Interviewer: Which surface of the target does this nanobody cover?

Designer: A glutamate-rich loop and the neighbouring strands, with their aromatic side chains, on a Crp/Fnr family transcriptional regulator from Persicobacter. All structures and binding outcomes here are computed, not measured.

Interviewer: The target sequence is: MTDVIRELIPENILRENGAQLVEGARGMEIFSEGEAPVFYYQVESGAVKMAHFAEDGREFVQGVFHKGESFGEPAIFGDFPYPSGAFMLEKGRLWKLPSEKLMALLEKRPDLHFKFTRNLSHRLRYKAIMQSENVGAAPQRILRLIEYSMEQAREKKPFLVPLTRQQIADLTGLRVETVIRTIKKLEQKGDLEIADKKVWLK

The starting nanobody, numbered sequentially along its chain, is: QVQLVESGGALVQPGGSLRLSCAASGFTSSNYSYRWYRQAPGKEREWVAGMNSRGNYKSYEDSVKGRFTISRDDARNTVYLQMNSLKPEDTAVYYCNVTGKEEYWGQGTQVTVSS

Co-folded model of the target and the binder:
């Protein structure tokens, strides 16, 4: 009971509505920035990164997604091209459902549609808060990310942070060395606890 | 209509090199990613390499990383897979795949690595 994974769409419902379970190799691109959003994706295993690349090759990570989470669906709901690419961070499997079948399902199951509304609302709130913070305030950015992760998981303290130091770095725009140092400082202040290399929000 | 035609498959000795080509025609969109897949006898088709539509992200399956390179020539509308240090386990039919709003597959080209 230490890790509660909250699925946006239960796997049996995905299967009943014609979703396919597809393999993803580490590093494989799932979809490119600018493609039409013709499929719904939900992580069954592994991890996915959505990222945008600048012309100079610099990477900007938009999000990291784990088991039970979906990615790319705002493009389906908003009817616009994918704003960034999606890539497998580790070998895993994804539920893949045609966008039109997703929309038909949500028309029949408004309770599931509301889960997406709630999830998108929390994402919007998080982005608004991060825009109001000073860039370079590493402790604040890390704590806000962790609090957002706890809210998305619908967990309470103490909360096991489901992100690696590298994933935290990618999501906060910090170097991983800065994340490691800052997490140790936050532990010394009592905001976090490191146990068995895992990070807990207290 | 979109067509993908692979070429360059051959019989080569272990340690050898080979370059596969995938000539694309009928494309009017730049919003497609490019992939190479392979299928060995009795096995499922597996992803080998990919390149996003802008060409600024390239990725490789772990067993070919460092040996294979995906690239493209926009003037010829052709995607390549340069295969170096070939091993017997690289023996397969190699398929070109283009995906975006729609997905297209080539017919495949046979690569055989044998002494």
């Amino acid at each position: 009971m230490t890790d509660v994974i909250r699925e946006l769409i239960p796997e049996n419902i995905l299967r009943e509505n014609g979703a396919q379970l597809v393999e993803g190799a580490r590093g494989m691109e799932i979809f490119s920035e600018g493609e039409a959003p013709v499929f719904y994706y939900q992580v069954e295993s592994g991890a996915v990164k959505m990222a945008h690349f600048a012309e100079d090759g610099r990477e900007f990570v938009q999000g990291v997604f784990h088991k039970g989470e979906s990615f790319g669906e705002p493009a389906i709901f908003g009817d616009f091209p994918y704003p960034s690419g999606a890539f497998m961070l580790e070998k895993g499997r994804l539920w893949k459902l045609p966008s039109e079948k997703l929309m038909a399902l949500l028309e029949k199951r408004p309770d599931l549609h509301f889960k997406f509304t709630r999830n998108l609302s929390h994402r919007l709130r998080y982005k608004a808060i991060m825009q109001s913070e000073n860039v370079g305030a590493a402790p604040q950015r890390i704590l806000r990310l962790i609090e957002y992760s706890m809210e998305q998981a619908r967990e309470k303290k103490p909360f096991l942070v489901p992100l690696t130091r590298q994933q935290i770095a990618d999501l906060t725009g910090l170097r991983v060395e800065t994340v490691i140092r800052t997490i140790k400082k936050l532990e010394q202040k009592g905001d976090l606890e490191i146990a068995d290399k895992k990070v807990w929000l207290k | 209509q979109v067509q993908l035609v692979e070429s360059g498959g051959a019989l080569v000795q272990p340690g050898g090199s080979l370059r596969l080509s995938c000539a694309a025609s009928g494309f009017t969109s730049s919003n497609y990613s490019y992939r190479w897949y392979r299928q060995a006898p009795g096995k499922e088709r597996e992803w080998v390499a990919g390149m996003n539509s802008r060409g600024n992200y390239k990725s490789y399956e772990d067993s070919v990383k460092g040996r294979f390179t995906i690239s493209r020539d926009d003037a010829r509308n052709t995607v390549y897979l340069q295969m170096n240090s070939l091993k017997p386990e690289d023996t397969a039919v190699y398929y070109c795949n283009v995906t975006g709003k729609e997905e297209y597959w080539g017919q495949g080209t046979q690569v055989t690595v044998s002494s």

How does the binder fare with R35M/G100N?

Designer: R35 in CDR1 rests against target M28 and hydrogen-bonds to the backbone of E29 and I30; G100 in CDR3 grazes target E35 and V38. Predicted affinity is lower. No reliable pose emerges, and although methionine cannot make arginine's hydrogen bonds, either mutation could be responsible.

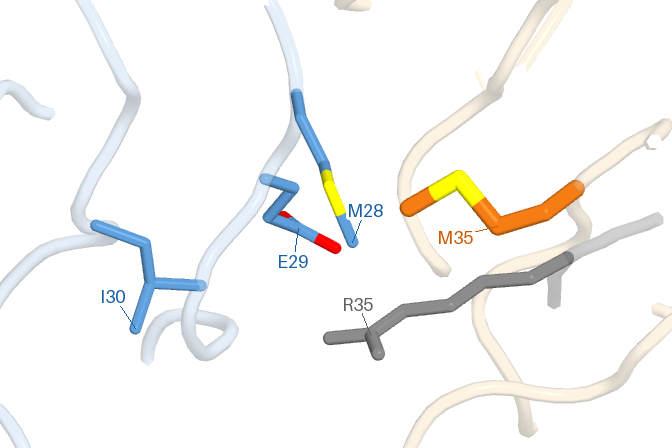
R35M beside target M28, E29 and I30, with the old side chain gray, the new orange and target residues blue. These views use one predicted model apiece and draw its polar contacts as dashes; the text goes by what most predictions agree on, which may be fewer bonds.

Interviewer: What about R35V alone?

Designer: It replaces the same loop-binding arginine, and comes out far behind the start in the prediction. The binder's placement is uncertain, but both replacements suggest that this loop's backbone carbonyls favor a hydrogen-bond donor.

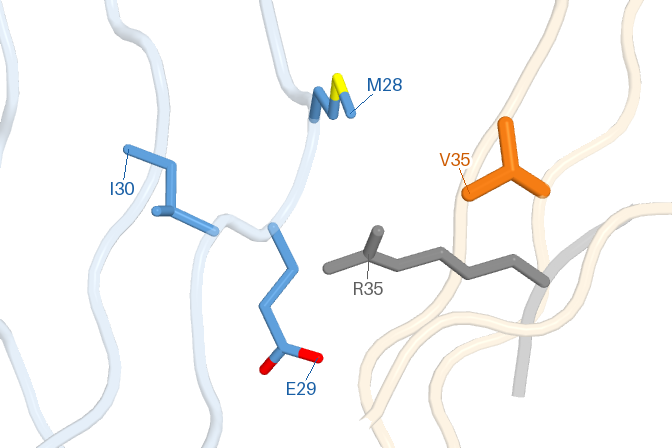
R35V beside target M28, E29 and I30.

Interviewer: And N56F/K101R?

Designer: N56 in CDR2 brushes target F53, and K101 in CDR3 brushes target V38. The design is inferior to the start by the score. Without a dependable pose, the contacts cannot say why.

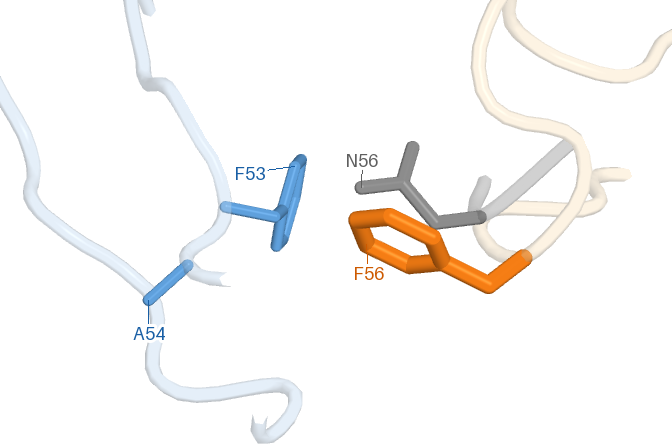
N56F near target F53 and A54.

Interviewer: What does S53R do?

Designer: S53 in CDR2 only skims target S32 and E33. Predicted affinity is higher, making this the current lead. R53 forms a backbone hydrogen bond with target S32, bonds to the E33 backbone and lies against G34. Its length and positive charge plausibly suit this acidic loop.

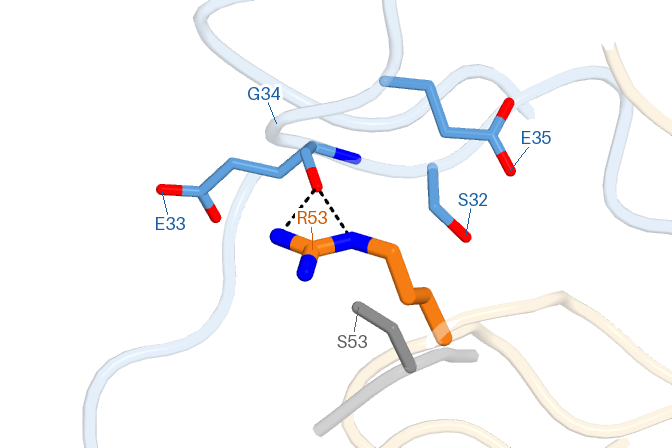
S53R alongside target S32, E33, G34 and E35.

Interviewer: Suppose Y32T/G100T is added.

Designer: Y32 in CDR1 has no lasting contact, while G100 grazes target V38 and F39. The pair comes out ahead in the prediction and joins the current lead. T32 still lacks a steady partner, and T100 just reaches target A36 and V38. Elsewhere, binder R35 trades its M28 and E29 contacts for a salt bridge with target E35, and binder E103 settles against target F39. The gain may reflect a shifted pose, with neither mutation separately credited.

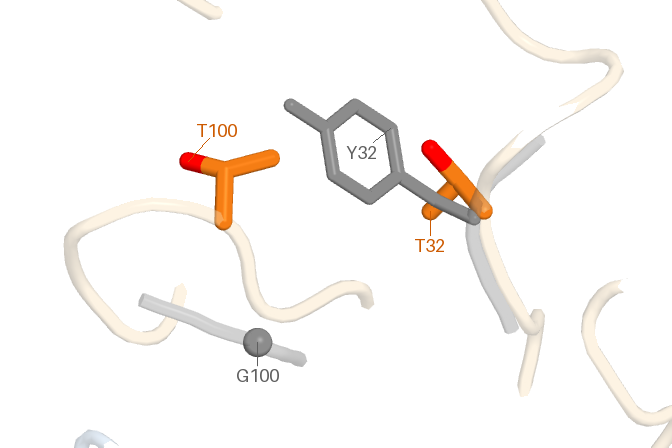
G100T and Y32T, with the old binder laid onto the new pose.

Interviewer: How about S33T?

Designer: S33 in CDR1 hydrogen-bonds to target E35. Predicted affinity is far lower than the current lead's. T33 keeps that bond and adds one to target S32, but binder Y57 loses its hold on target G27 and E29. The extra methyl group may nudge the binder out of place.

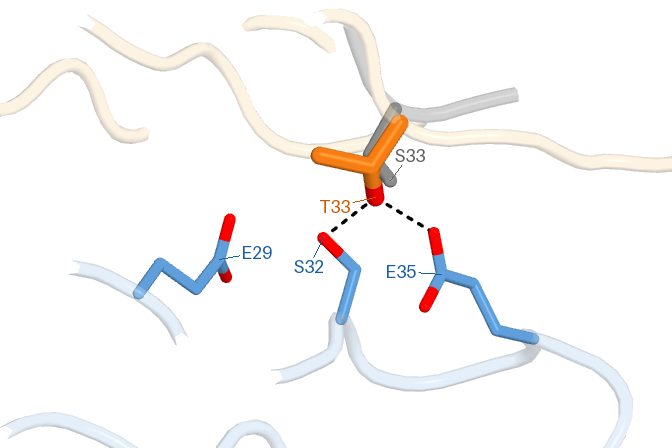
S33T near target E29, S32 and E35.

Interviewer: And N52S/R53S?

Designer: N52 in CDR2 lightly contacts target E29 and S32, while R53 holds target S32 through G34. The prediction is about level, so the current lead stays. S52 remains a light contact, and S53 keeps both hydrogen bonds, so these apparently don't require arginine. Packing against target G34 and salt bridges to E33 and E35 disappear, perhaps offset by a new backbone bond from binder S33 to target E35.

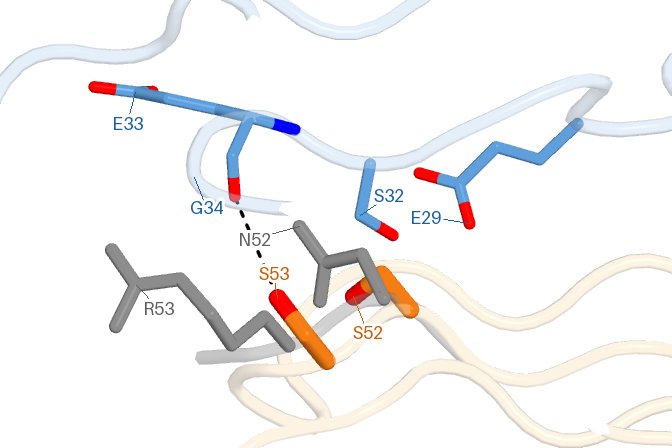
R53S and N52S beside target E29, S32, E33 and G34.

Interviewer: What happens with S59F/E103V?

Designer: S59 in CDR2 bonds to the backbone of target G27; E103 in CDR3 lies against target F39 and forms a salt bridge with K96. This design falls behind in the prediction. F59 meets target E29 and F87, but the G27 bonds from binder positions 59 and 57 vanish, and V103 has no steady partner. The added packing probably cannot repay the lost polar contacts.

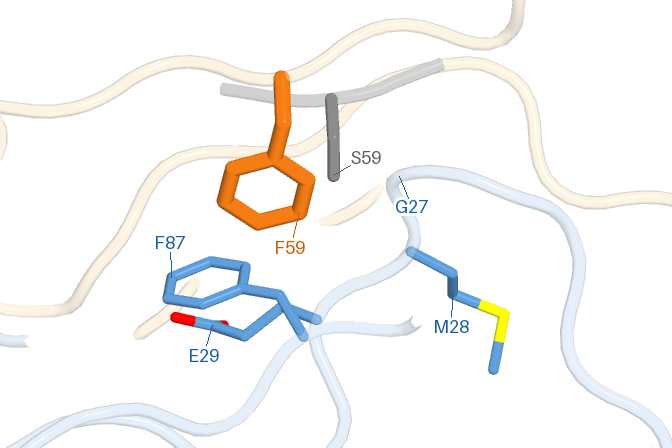
S59F among target G27, M28, E29 and F87.

Interviewer: And N56I?

Designer: N56 sits at the edge of target F53 and A54. By the score, isoleucine is inferior. It still only brushes F53, and binder D62 gains a salt bridge with target R26, so the contacts leave the decline unexplained.

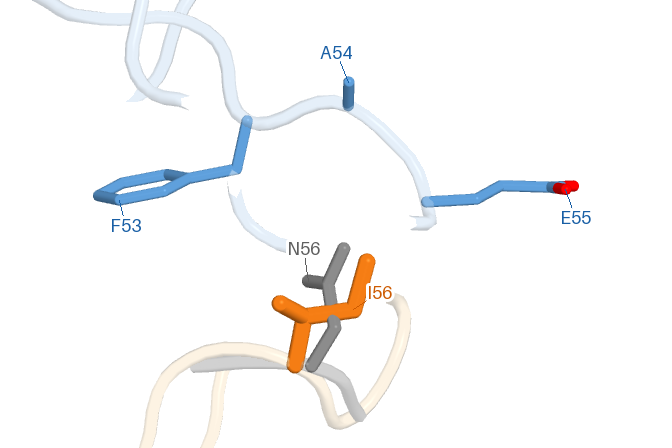
N56I near target F53, A54 and E55.

Interviewer: Where does S33H/N52K land?

Designer: S33 bonds to target E35, and N52 skims target E29 and S32. The design lands far behind in the prediction, with no trustworthy pose. Larger side chains may crowd the loop, however attractive lysine looks beside glutamates, though their separate effects are unknown.

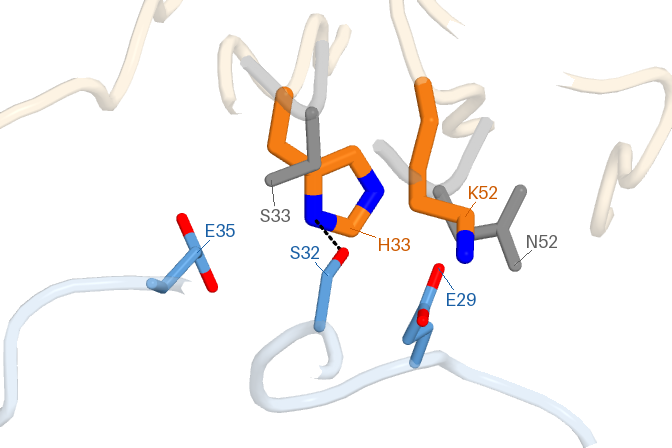
S33H and N52K near target E29, S32 and E35.

Interviewer: What about R53S/S59Q?

Designer: R53 holds target S32 through G34, and S59 bonds to target G27. Predicted affinity is lower. S53 still hydrogen-bonds to the loop, while Q59 rests against target G27 and F87 without serine's bond. Binder Y57 also loses its G27 bond, as in the design containing S59F, hinting that bulk at 59 disturbs this neighbour.

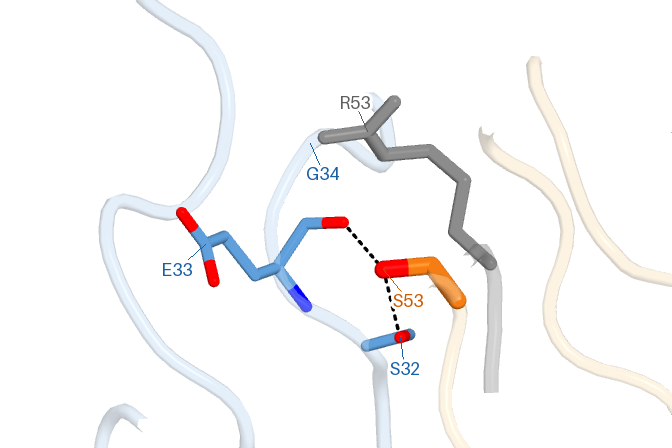
R53S beside target S32, E33 and G34.

Interviewer: And R54K/T99I?

Designer: R54 in CDR2 forms a salt bridge with target E33 and bonds to the backbone of target F53; T99 in CDR3 leans on target V38. The design is superior by the score and becomes the current lead. K54 hardly reaches E33, and binder R35 loses its bonds to target I30 and E35, but I99 covers both V38 and F39. Better hydrophobic packing may outweigh those losses, although neither mutation appears alone.

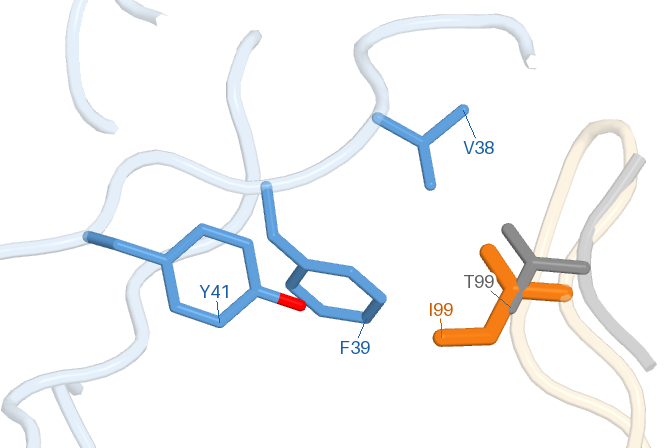
T99I beside target V38, F39 and Y41.

Interviewer: How does N52I/E103W compare?

Designer: N52 grazes target E29 and S32, while E103 engages target F39 and K96. Predicted affinity is much lower, and the binding geometry is unresolved. Tryptophan forfeits the salt bridge, and isoleucine brings a branched hydrocarbon to a polar loop; either could matter.

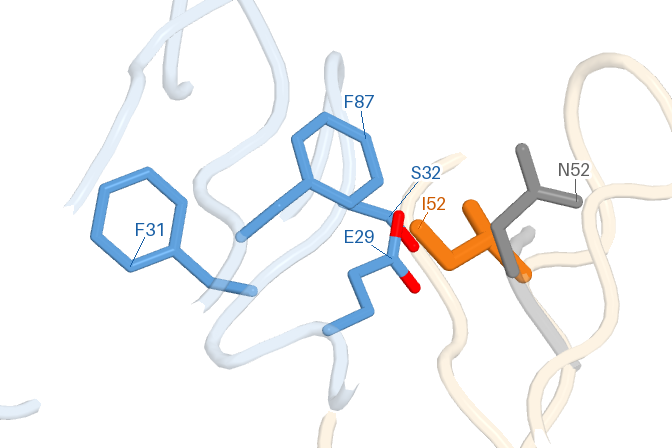
N52I laid onto the earlier design's pose, near target E29, F31, S32 and F87.

Interviewer: What of R53G/K54N?

Designer: R53 lies along target S32 through G34, and K54 brushes target E33. This comes out behind in the prediction. G53 retains only a faint contact with S32, and N54 has no steady one, although binder R35 regains its lost bonds. Glycine's flexibility and the removal of two positive charges may loosen CDR2 from the acidic loop.

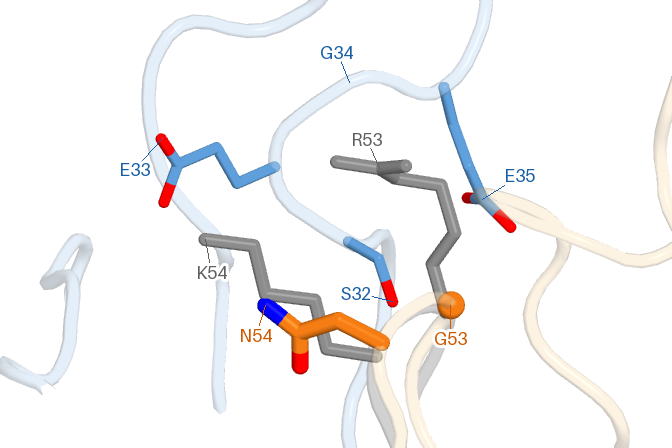
R53G and K54N near target S32, E33, G34 and E35.

Interviewer: And S33N/R53K?

Designer: S33 bonds to target E35 through both side chain and backbone, and R53 holds target S32 through G34. The design is far inferior by the score. N33 keeps the backbone bond, but its side chain turns to target E29 and S32. K53 keeps the S32 bond and bonds to the backbone of target G34 instead of E33. Enlarging position 33 is again a suspect, though lysine may contribute.

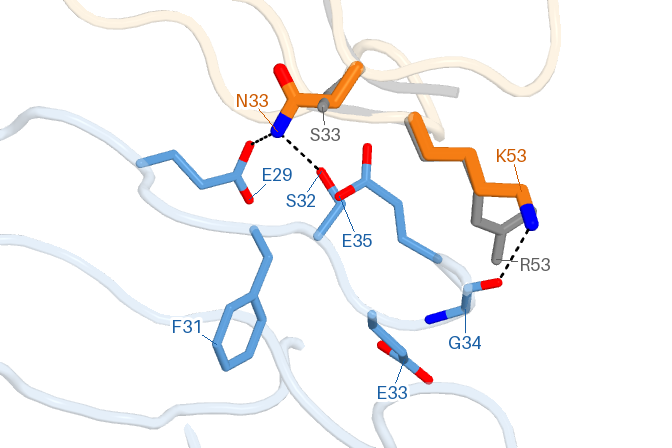
R53K and S33N among target E29, S32, E33, G34 and E35.

Interviewer: What does N52Y do?

Designer: N52 makes only glancing contact with target E29 and S32. With tyrosine, predicted affinity is far lower. No convincing pose forms, but since the design with serine holds level and those with lysine or isoleucine fall sharply, space here is probably tight.

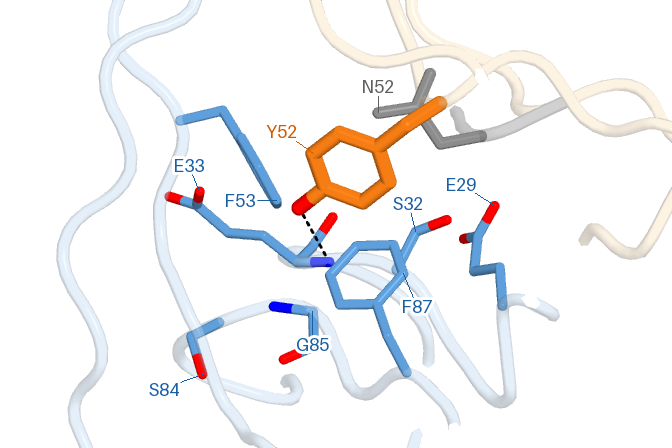
N52Y among target E29, S32, E33, F53 and F87.

Interviewer: Which design is best overall?

Designer: The one carrying Y32T/S53R/R54K/T99I/G100T, which comes out far ahead of the start in the prediction and has a confidently modelled interface. Its sequence is: QVQLVESGGALVQPGGSLRLSCAASGFTSSNTSYRWYRQAPGKEREWVAGMNRKGNYKSYEDSVKGRFTISRDDARNTVYLQMNSLKPEDTAVYYCNVITKEEYWGQGTQVTVSS

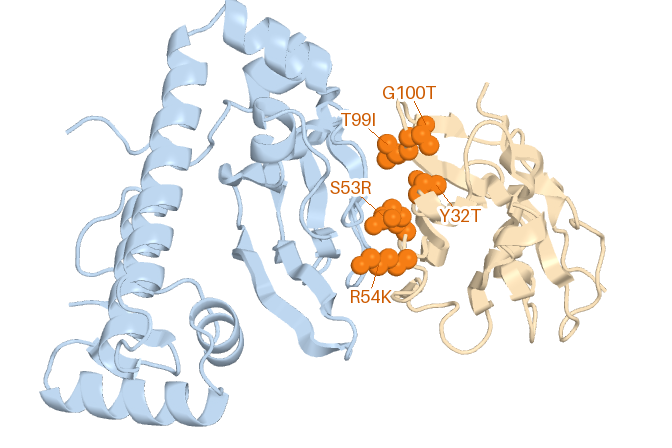
The final complex, with the target pale blue, the binder pale orange and side chains that differ from the start as orange spheres.

Interviewer: So what does this target want from a binder?

Designer: The predictions favor hydrogen bonds along its loop, flanked by hydrophobic packing. Binder T32 and S33 bond to target E35, and R53 follows target S32 through G34, though serine can make the same bonds. Binder Y57 and S59 hold the backbone of target G27, with the tyrosine also lying against target E29, F53 and F87. In the framework, W47 covers target A25 and M28, and D62 pairs with target R26. On the strands, the favored design sets hydrophobic I99 against target V38 and F39, and acidic E103 against target K96.

The predictions also favor keeping R35, despite its lack of a steady contact in the final model, and small polar residues at binder positions 33, 52 and 59. They argue against bulk at those three sites and hydrophobic replacements at 35, 56 or 103, although the evidence for 59 and 103 comes only from paired mutations.